Reading a helical minibinder against an SRPBCC family protein, one mutation at a time

The target is an SRPBCC family protein from Nocardiopsis, and the sequence shown may be one domain of it. Proteins of this family share a fold that typically encloses a hydrophobic cavity. The structures and the binding outcomes described here are all computed; none has been measured, so whether any of these designs really binds is unknown.

Target sequence: MIHNVHERVVAGTADEVWALLARLGSDDDPVWPKAGGITFRIPEGLRPGAPVLHGPMRYTVDEVEPGRRLSFHPPASRRSPLHRATHGFDLTPAGDGTRVRHTFTARGLRLHLMWALFLGRKHDTTLEALLDAVERGVATV

The site is a helical stretch of the target: L109, R110, H112, L113, A116, L117 and R121. Leucines and an alanine make it largely greasy, while two arginines and a histidine add charge and polarity. A good partner has to satisfy both characters.

The binder is a 64-residue minibinder, and it begins as this design.

Starting binder sequence: MDELLARIRRLLHHPDPESRHLARIALKAVREIRAIYLRTGGVSPHNRNILRVVEEVTAAAERN

The two are predicted to dock like this:
Amino acid sequence: MIHNVHERVVAGTADEVWALLARLGSDDDPVWPKAGGITFRIPEGLRPGAPVLHGPMRYTVDEVEPGRRLSFHPPASRRSPLHRATHGFDLTPAGDGTRVRHTFTARGLRLHLMWALFLGRKHDTTLEALLDAVERGVATV
Amino acid sequence: MDELLARIRRLLHHPDPESRHLARIALKAVREIRAIYLRTGGVSPHNRNILRVVEEVTAAAERN
């Protein structure tokens, strides 16, 4: 089983962080790293059940709790290496700021191998860049 | 690496389609690492980790 966590305490309130995360997948998305070569779009907007277009992958938004939690369902297709993968963001208070935590949990031997080959490094790079963008976004007045 | 390759090749005939797909990915990865080893005489830390994971998933698929 893969269990991957990326987190950062940022100098903003949960509502300020949420204002950035709520634009994930939009035309003016301030947080998804553009340099990674993989697109992330939620064309219908951030709501439960909304389709997510993540490169070649197709899945849906699960939970949307403003200021607290954003999560995603695994792809429905059993052919997807991510069929048994769940991920999401949790926001919790941390002193005067907010802890932004992204958790990825997955099962499957094929995914475990792909994670070792390349997906793990690509995921880590992407999530750290996303957290950098959140940190910069709340630091600007 | 030759013993691991032989084990992976047997998995290409496994009754489970997922085990066969795993075997195809594993086979490609190990062949590439072997080619680098034959050319350079070495295996990087990254490629050693890949071989370790290939060993683990191959063993798990063999028990399937």

Two binder helices face the target. On helix 2, E18 forms a salt bridge with target R110, H21 hydrogen-bonds to R110 and lies against it, L22 covers L109, R110 and L113, I25 covers R110 and L113, and A29 meets L117. On helix 3, I50 meets L117, V53 touches H112, L113 and A116, V57 touches L109 and H112, and A60 meets L109. Each step below changes the current best design, called the template, and a mutation is kept only if the predictions favor it.

Q: When you have a moment, I would like to know how the A29I variant compares with the template in its affinity for the target.
A: It is predicted to fall far short, so the template stays as it is. A29 is a small residue on binder helix 2, resting against target L117. With isoleucine there, the model no longer settles on a reliable placement of the binder. A likely reason is size: the larger side chain may not fit where alanine did.

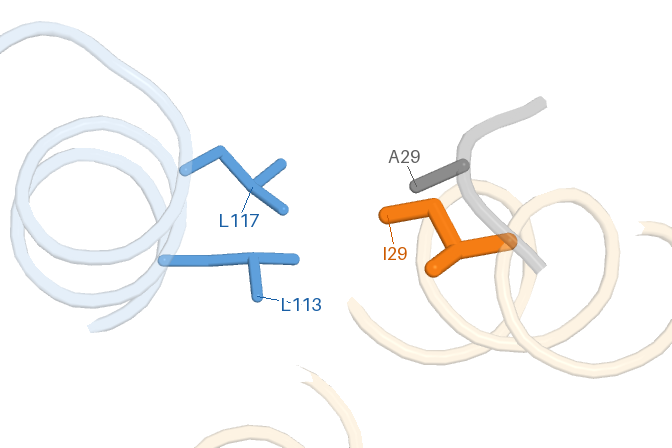
Close-up of A29I, with the old side chain in gray, the new one in orange and target residues L113 and L117 in blue. These views use one predicted model apiece and draw its polar contacts as dashes; only those that persist from model to model count as bonds in the text.

Q: I'm planning to introduce A60I. What happens to binding?
A: Predicted binding drops sharply, and the template is unchanged. A60 sits on binder helix 3, where its small side chain contacts target L109. Isoleucine is just as compatible with a leucine in polarity, yet the modelled complex loses its dependable arrangement. Bulk is again the plausible problem.

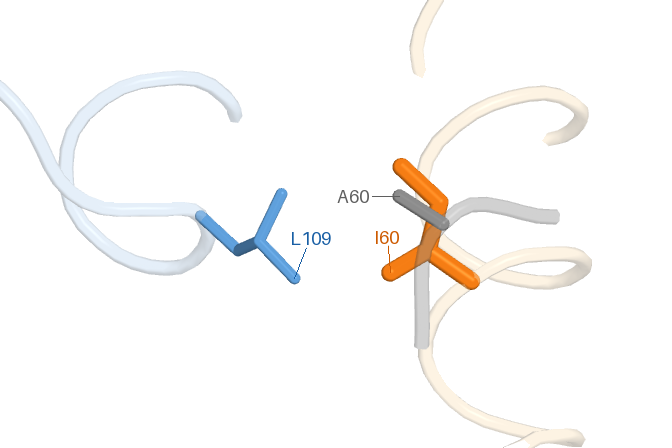
Close-up of A60I beside target residue L109.

Q: If A26N were the only difference from the template, would binding remain the same?
A: No, it is predicted to decrease greatly, and the mutation is dropped. A26 is on binder helix 2 and makes only slight contact with target L113. Asparagine brings a polar amide near that greasy leucine, and no trustworthy pose comes out of the model. The mismatch in polarity may contribute, though so slight a contact cannot account for the size of the fall.

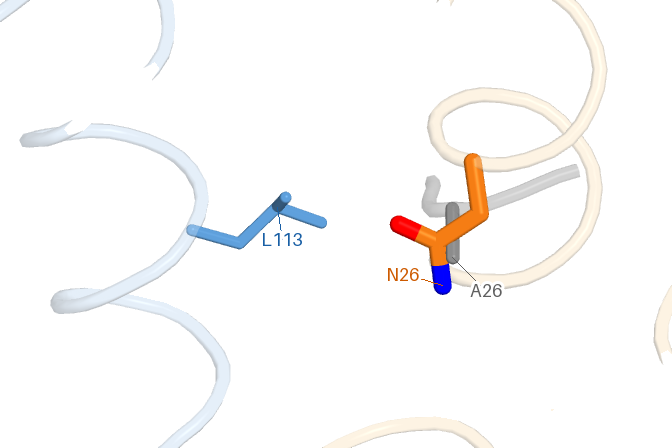
Close-up of A26N near target residue L113.

Q: Say whether H46F hurts or helps the binder's binding to the target.
A: It helps, according to the prediction, and F46 joins the template. H46, at the start of binder helix 3, only grazes target A116, L117 and R121. Phenylalanine instead lies firmly against R121. A broad aromatic ring can stack well on an arginine side chain, which probably explains part of the gain.

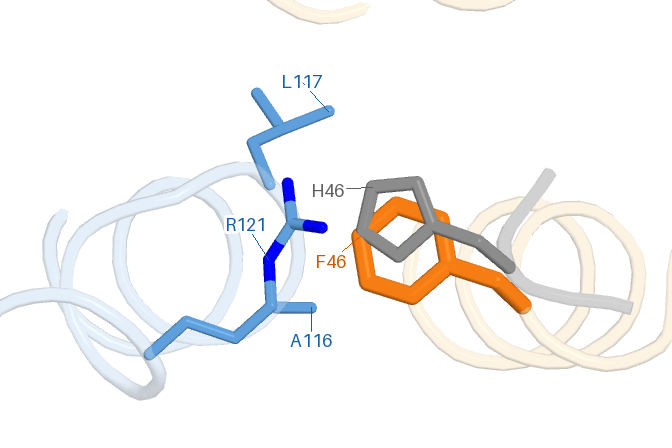
Close-up of H46F with target residues A116, L117 and R121.

Q: I hope you don't mind my asking, but does F46L reduce how well the binder holds onto the target?
A: Yes, the predicted hold is much reduced, so F46 stays. In the template, F46 rests on target R121. Leucine is also hydrophobic, but it is smaller and has no ring, and the model cannot place this variant with confidence. Losing the aromatic surface offered to the arginine is the likely cost.

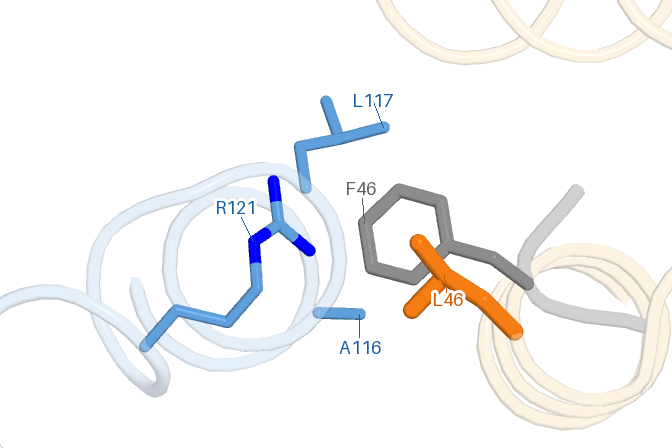
Close-up of F46L with target residues A116, L117 and R121.

Q: When you have a moment, I would like to know how the I25V variant compares with the template in its affinity for the target.
A: It falls well below the template in the prediction, and I25 is retained. This binder helix 2 residue covers target R110 and L113. Valine keeps the greasy character but is one carbon shorter, and the binding arrangement becomes uncertain in the model. The missing bulk may leave this part of the interface poorly filled.

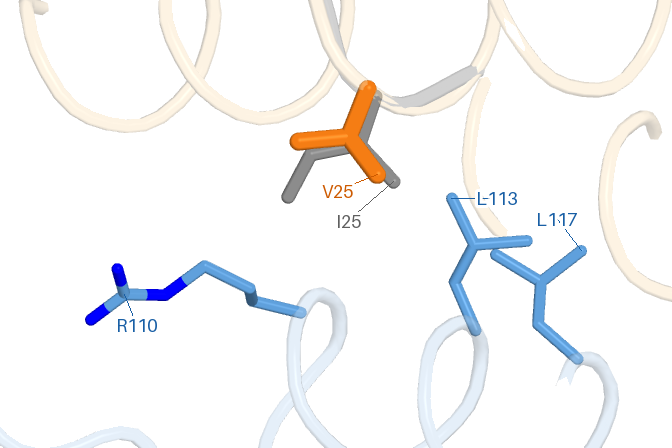
Close-up of I25V, laid onto the earlier design's pose, with target residues R110, L113 and L117.

Q: I'm planning to introduce G42E. What happens to binding?
A: Predicted binding increases, and E42 is carried forward alongside F46. Residue 42 lies in the loop before binder helix 3 and has no steady contact with the target, either as glycine or as glutamate. Elsewhere, binder I25 now also reaches target M114, and binder I50 also reaches A116. These added contacts accompany the gain, but how a loop mutation would bring them about is not clear from the contacts.

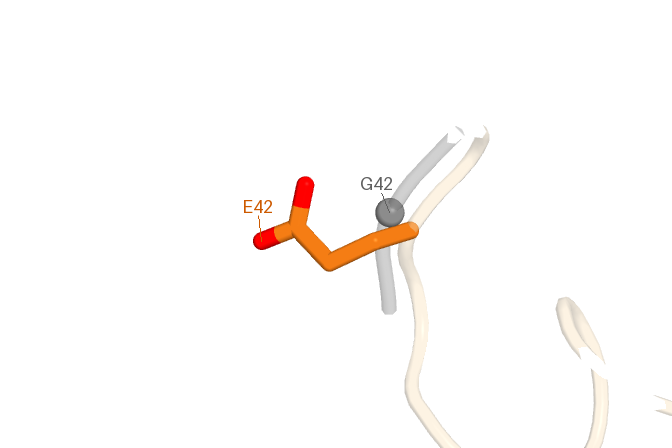
Close-up of G42E in the binder loop, with no target residue near enough to be drawn.

Q: If I50P were the only difference from the template, would binding remain the same?
A: No, a large decrease is predicted, and I50 remains. On binder helix 3, I50 presses against target A116 and L117. Proline gives up much of that hydrophobic side chain and is poorly tolerated inside a helix, so it may disturb the helix that carries much of the interface. The model finds no convincing pose.

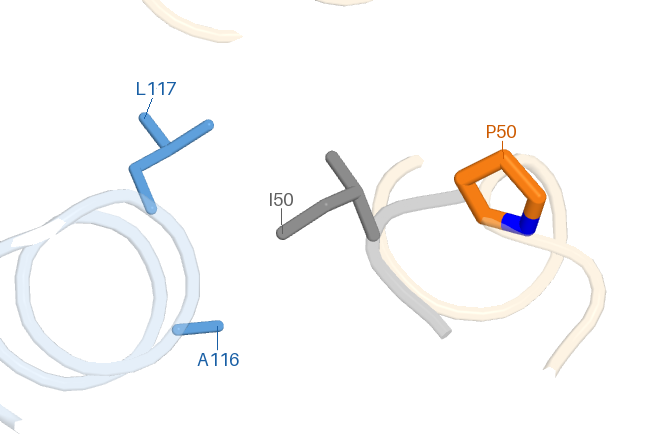
Close-up of I50P, laid onto the earlier design's pose, with target residues A116 and L117.

Q: Say whether F46E hurts or helps the binder's binding to the target.
A: It hurts, and badly, in the prediction; F46 is kept. Glutamate replaces the aromatic packing on target R121 with a salt bridge to the same arginine, while binder I50 loses its contact with A116. Opposite charges do attract, but here the new pairing does not appear to make up for the lost ring.

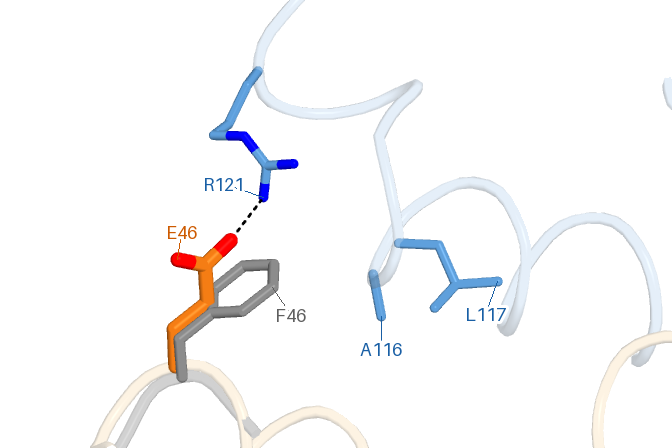
Close-up of F46E with target residues A116, L117 and R121.

Q: I hope you don't mind my asking, but does A29I, now placed in the template with F46 and E42, reduce how well the binder holds onto the target?
A: Yes, the hold is again predicted to weaken greatly, and A29 stays. The alanine still meets target L117, and isoleucine still leaves the model without a settled complex. The altered background does not rescue it, which fits the idea that there is little spare room here.

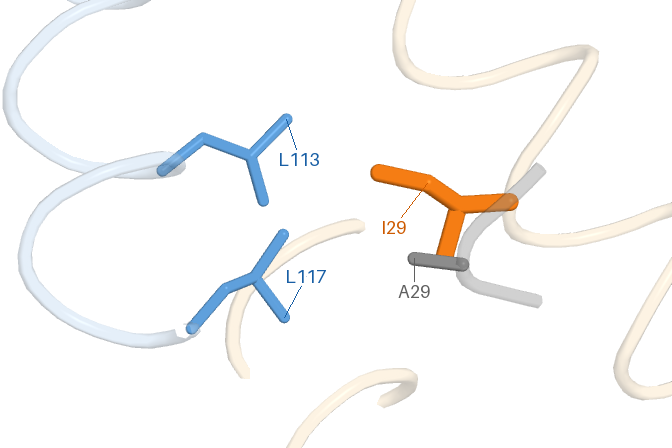
Close-up of A29I in the updated template, with target residues L113 and L117.

Q: When you have a moment, I would like to know how the V57I variant compares with the template in its affinity for the target.
A: It is predicted to be much the weaker of the two, so V57 is retained. V57, on binder helix 3, touches target L109 and H112. Isoleucine adds a single carbon without changing the polarity, yet confidence in the pose is lost. The extra length may be more than this spot accepts.

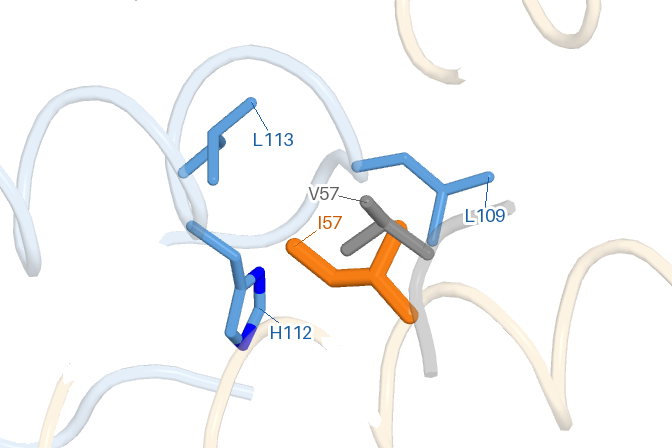
Close-up of V57I with target residues L109, H112 and L113.

Q: I'm planning to introduce E18W. What happens to binding?
A: Predicted binding falls steeply, and the template keeps E18. This glutamate, on binder helix 2, both lies against target R110 and forms a salt bridge with it. Tryptophan is large and aromatic but carries no negative charge, and the model offers no reliable pose for it. Loss of the charge pairing is a reasonable explanation.

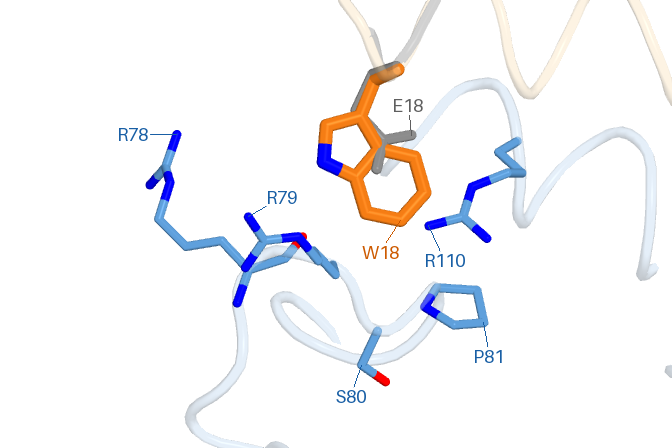
Close-up of E18W, laid onto the earlier design's pose, with target residues R78, R79, S80, P81 and R110.

Q: If V53N were the only difference from the template, would binding remain the same?
A: No, it is predicted to decrease strongly, and V53 stays. V53 is on binder helix 3 and touches target H112, L113 and A116. Asparagine is similar in size but polar, and the variant's placement becomes unreliable. A polar group facing L113 and A116 is probably a poor trade for a greasy one.

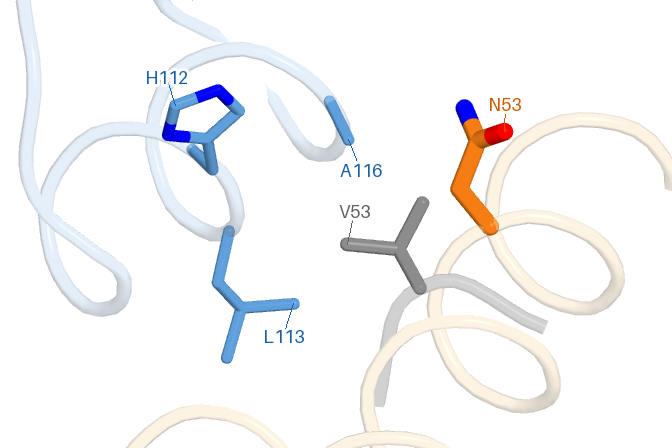
Close-up of V53N with target residues H112, L113 and A116.

Q: Say whether E56L/V57I hurts or helps the binder's binding to the target.
A: It hurts a great deal in the prediction, and neither mutation is kept. On binder helix 3, E56 only brushes target H112, while V57 touches L109 and H112. The pair together leaves no believable pose. V57I alone is also predicted to do badly, so E56L does not rescue it; what E56L would do by itself remains unknown.

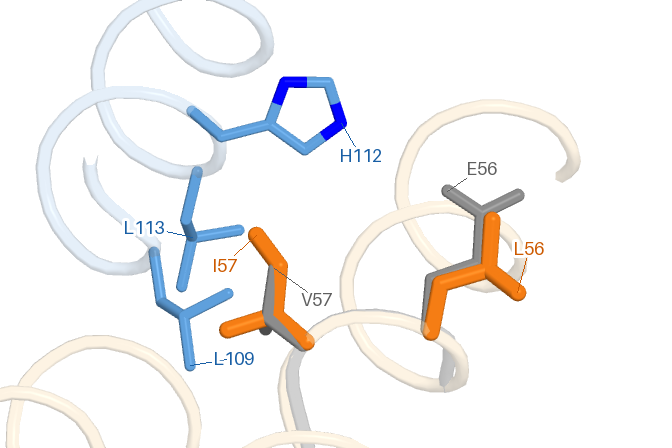
Close-up of E56L/V57I, laid onto the earlier design's pose, with target residues L109, H112 and L113.

Q: I hope you don't mind my asking, but does A29V reduce how well the binder holds onto the target?
A: Yes, a large loss of hold is predicted, and A29 remains in the template. Valine is smaller than isoleucine but still bulkier than the alanine that meets target L117. It too leaves the model unsure where the binder sits, consistent with a position that tolerates only a small side chain.

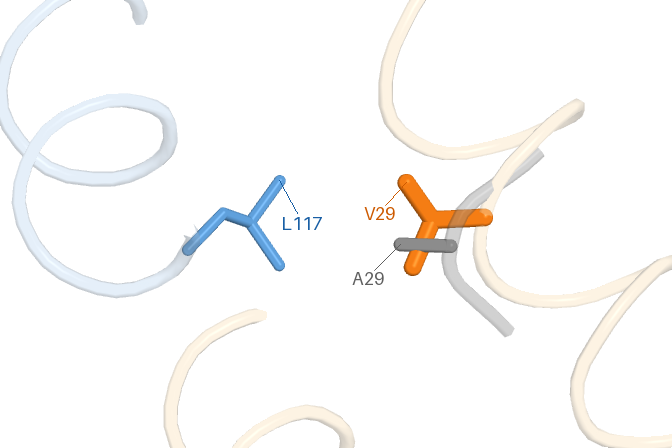
Close-up of A29V with target residue L117.

Q: When you have a moment, I would like to know how the H21I/L22I variant compares with the template in its affinity for the target.
A: It is predicted to outperform the template, and both mutations are carried forward. On binder helix 2, H21 gives up its hydrogen bond and packing with target R110, and I21 only skims that arginine. At the next position, L22 covers L109 and L113, whereas I22 covers L109 and R110. Binder I25 also loses M114, and I50 loses A116. The contacts listed do not explain the gain, and the two mutations cannot be credited separately.

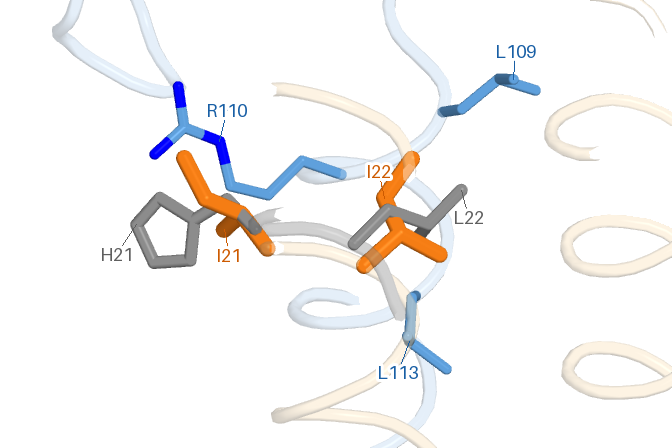
Close-up of H21I/L22I with target residues L109, R110 and L113.

Q: I'm planning to introduce E18A/A26L. What happens to binding?
A: Predicted binding decreases severely, so E18 and A26 both stay. E18A removes the charge that pairs with target R110, while A26L puts a larger side chain where alanine only lightly meets L113. The model gives no secure pose. Losing the salt bridge may well matter, but the share owed to each mutation cannot be told apart.

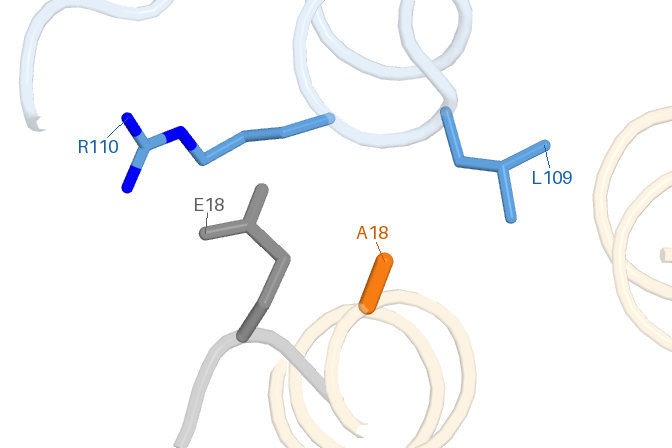
Close-up of E18A, from the E18A/A26L variant, with target residues L109 and R110.

Q: If V53I were the only difference from the template, would binding remain the same?
A: Yes, it is predicted to stay about the same, and the template keeps V53. Isoleucine holds on to target A116 but gives up the contacts with H112 and L113, while binder I50 regains A116. Both side chains are greasy and similar in size, which may be why the exchange is nearly neutral.

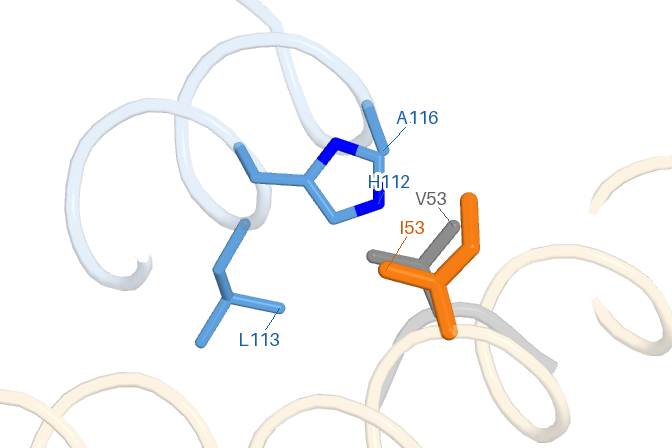
Close-up of V53I with target residues H112, L113 and A116.

The best design overall is therefore the template carrying H46F, G42E and H21I/L22I. It is predicted to be far better than the starting design, with a confidently modelled interface.

Final binder sequence: MDELLARIRRLLHHPDPESRIIARIALKAVREIRAIYLRTGEVSPFNRNILRVVEEVTAAAERN

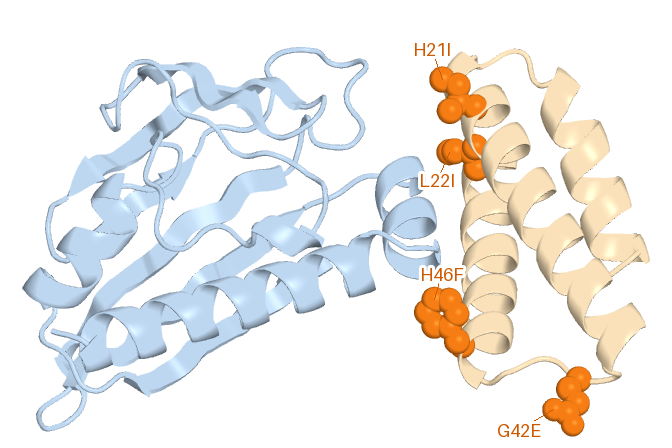
The whole final complex, with the target in pale blue, the binder in pale orange, and the side chains that differ from the start shown as orange spheres.

What does this target want from a binder? The predictions favor two helices that lay a closely fitted greasy face over L109, L113, A116 and L117, with suitable partners for the arginines at either end. For R110, they favor keeping a negative charge at binder position 18: tryptophan fares badly there, and so does alanine, though alanine was tried only together with A26L. For R121, they favor phenylalanine at position 46 over histidine, leucine or glutamate, so an opposite charge alone is not enough.

Along the greasy face, fit seems to matter as much as polarity. Positions 29 and 60 favor alanine, and larger branched side chains are best avoided there. Position 57 favors valine over isoleucine, while position 25 favors isoleucine over valine. Position 53 accepts valine or isoleucine but not asparagine, and position 50 favors isoleucine over helix-disturbing proline. Position 26 is best left as alanine, since asparagine is disfavored and leucine was tried only alongside E18A. Isoleucines at 21 and 22 are favored as a pair, with their separate merits unresolved. Glutamate at 42 is favored too, a reminder that a residue away from the target can matter for reasons the contacts do not show.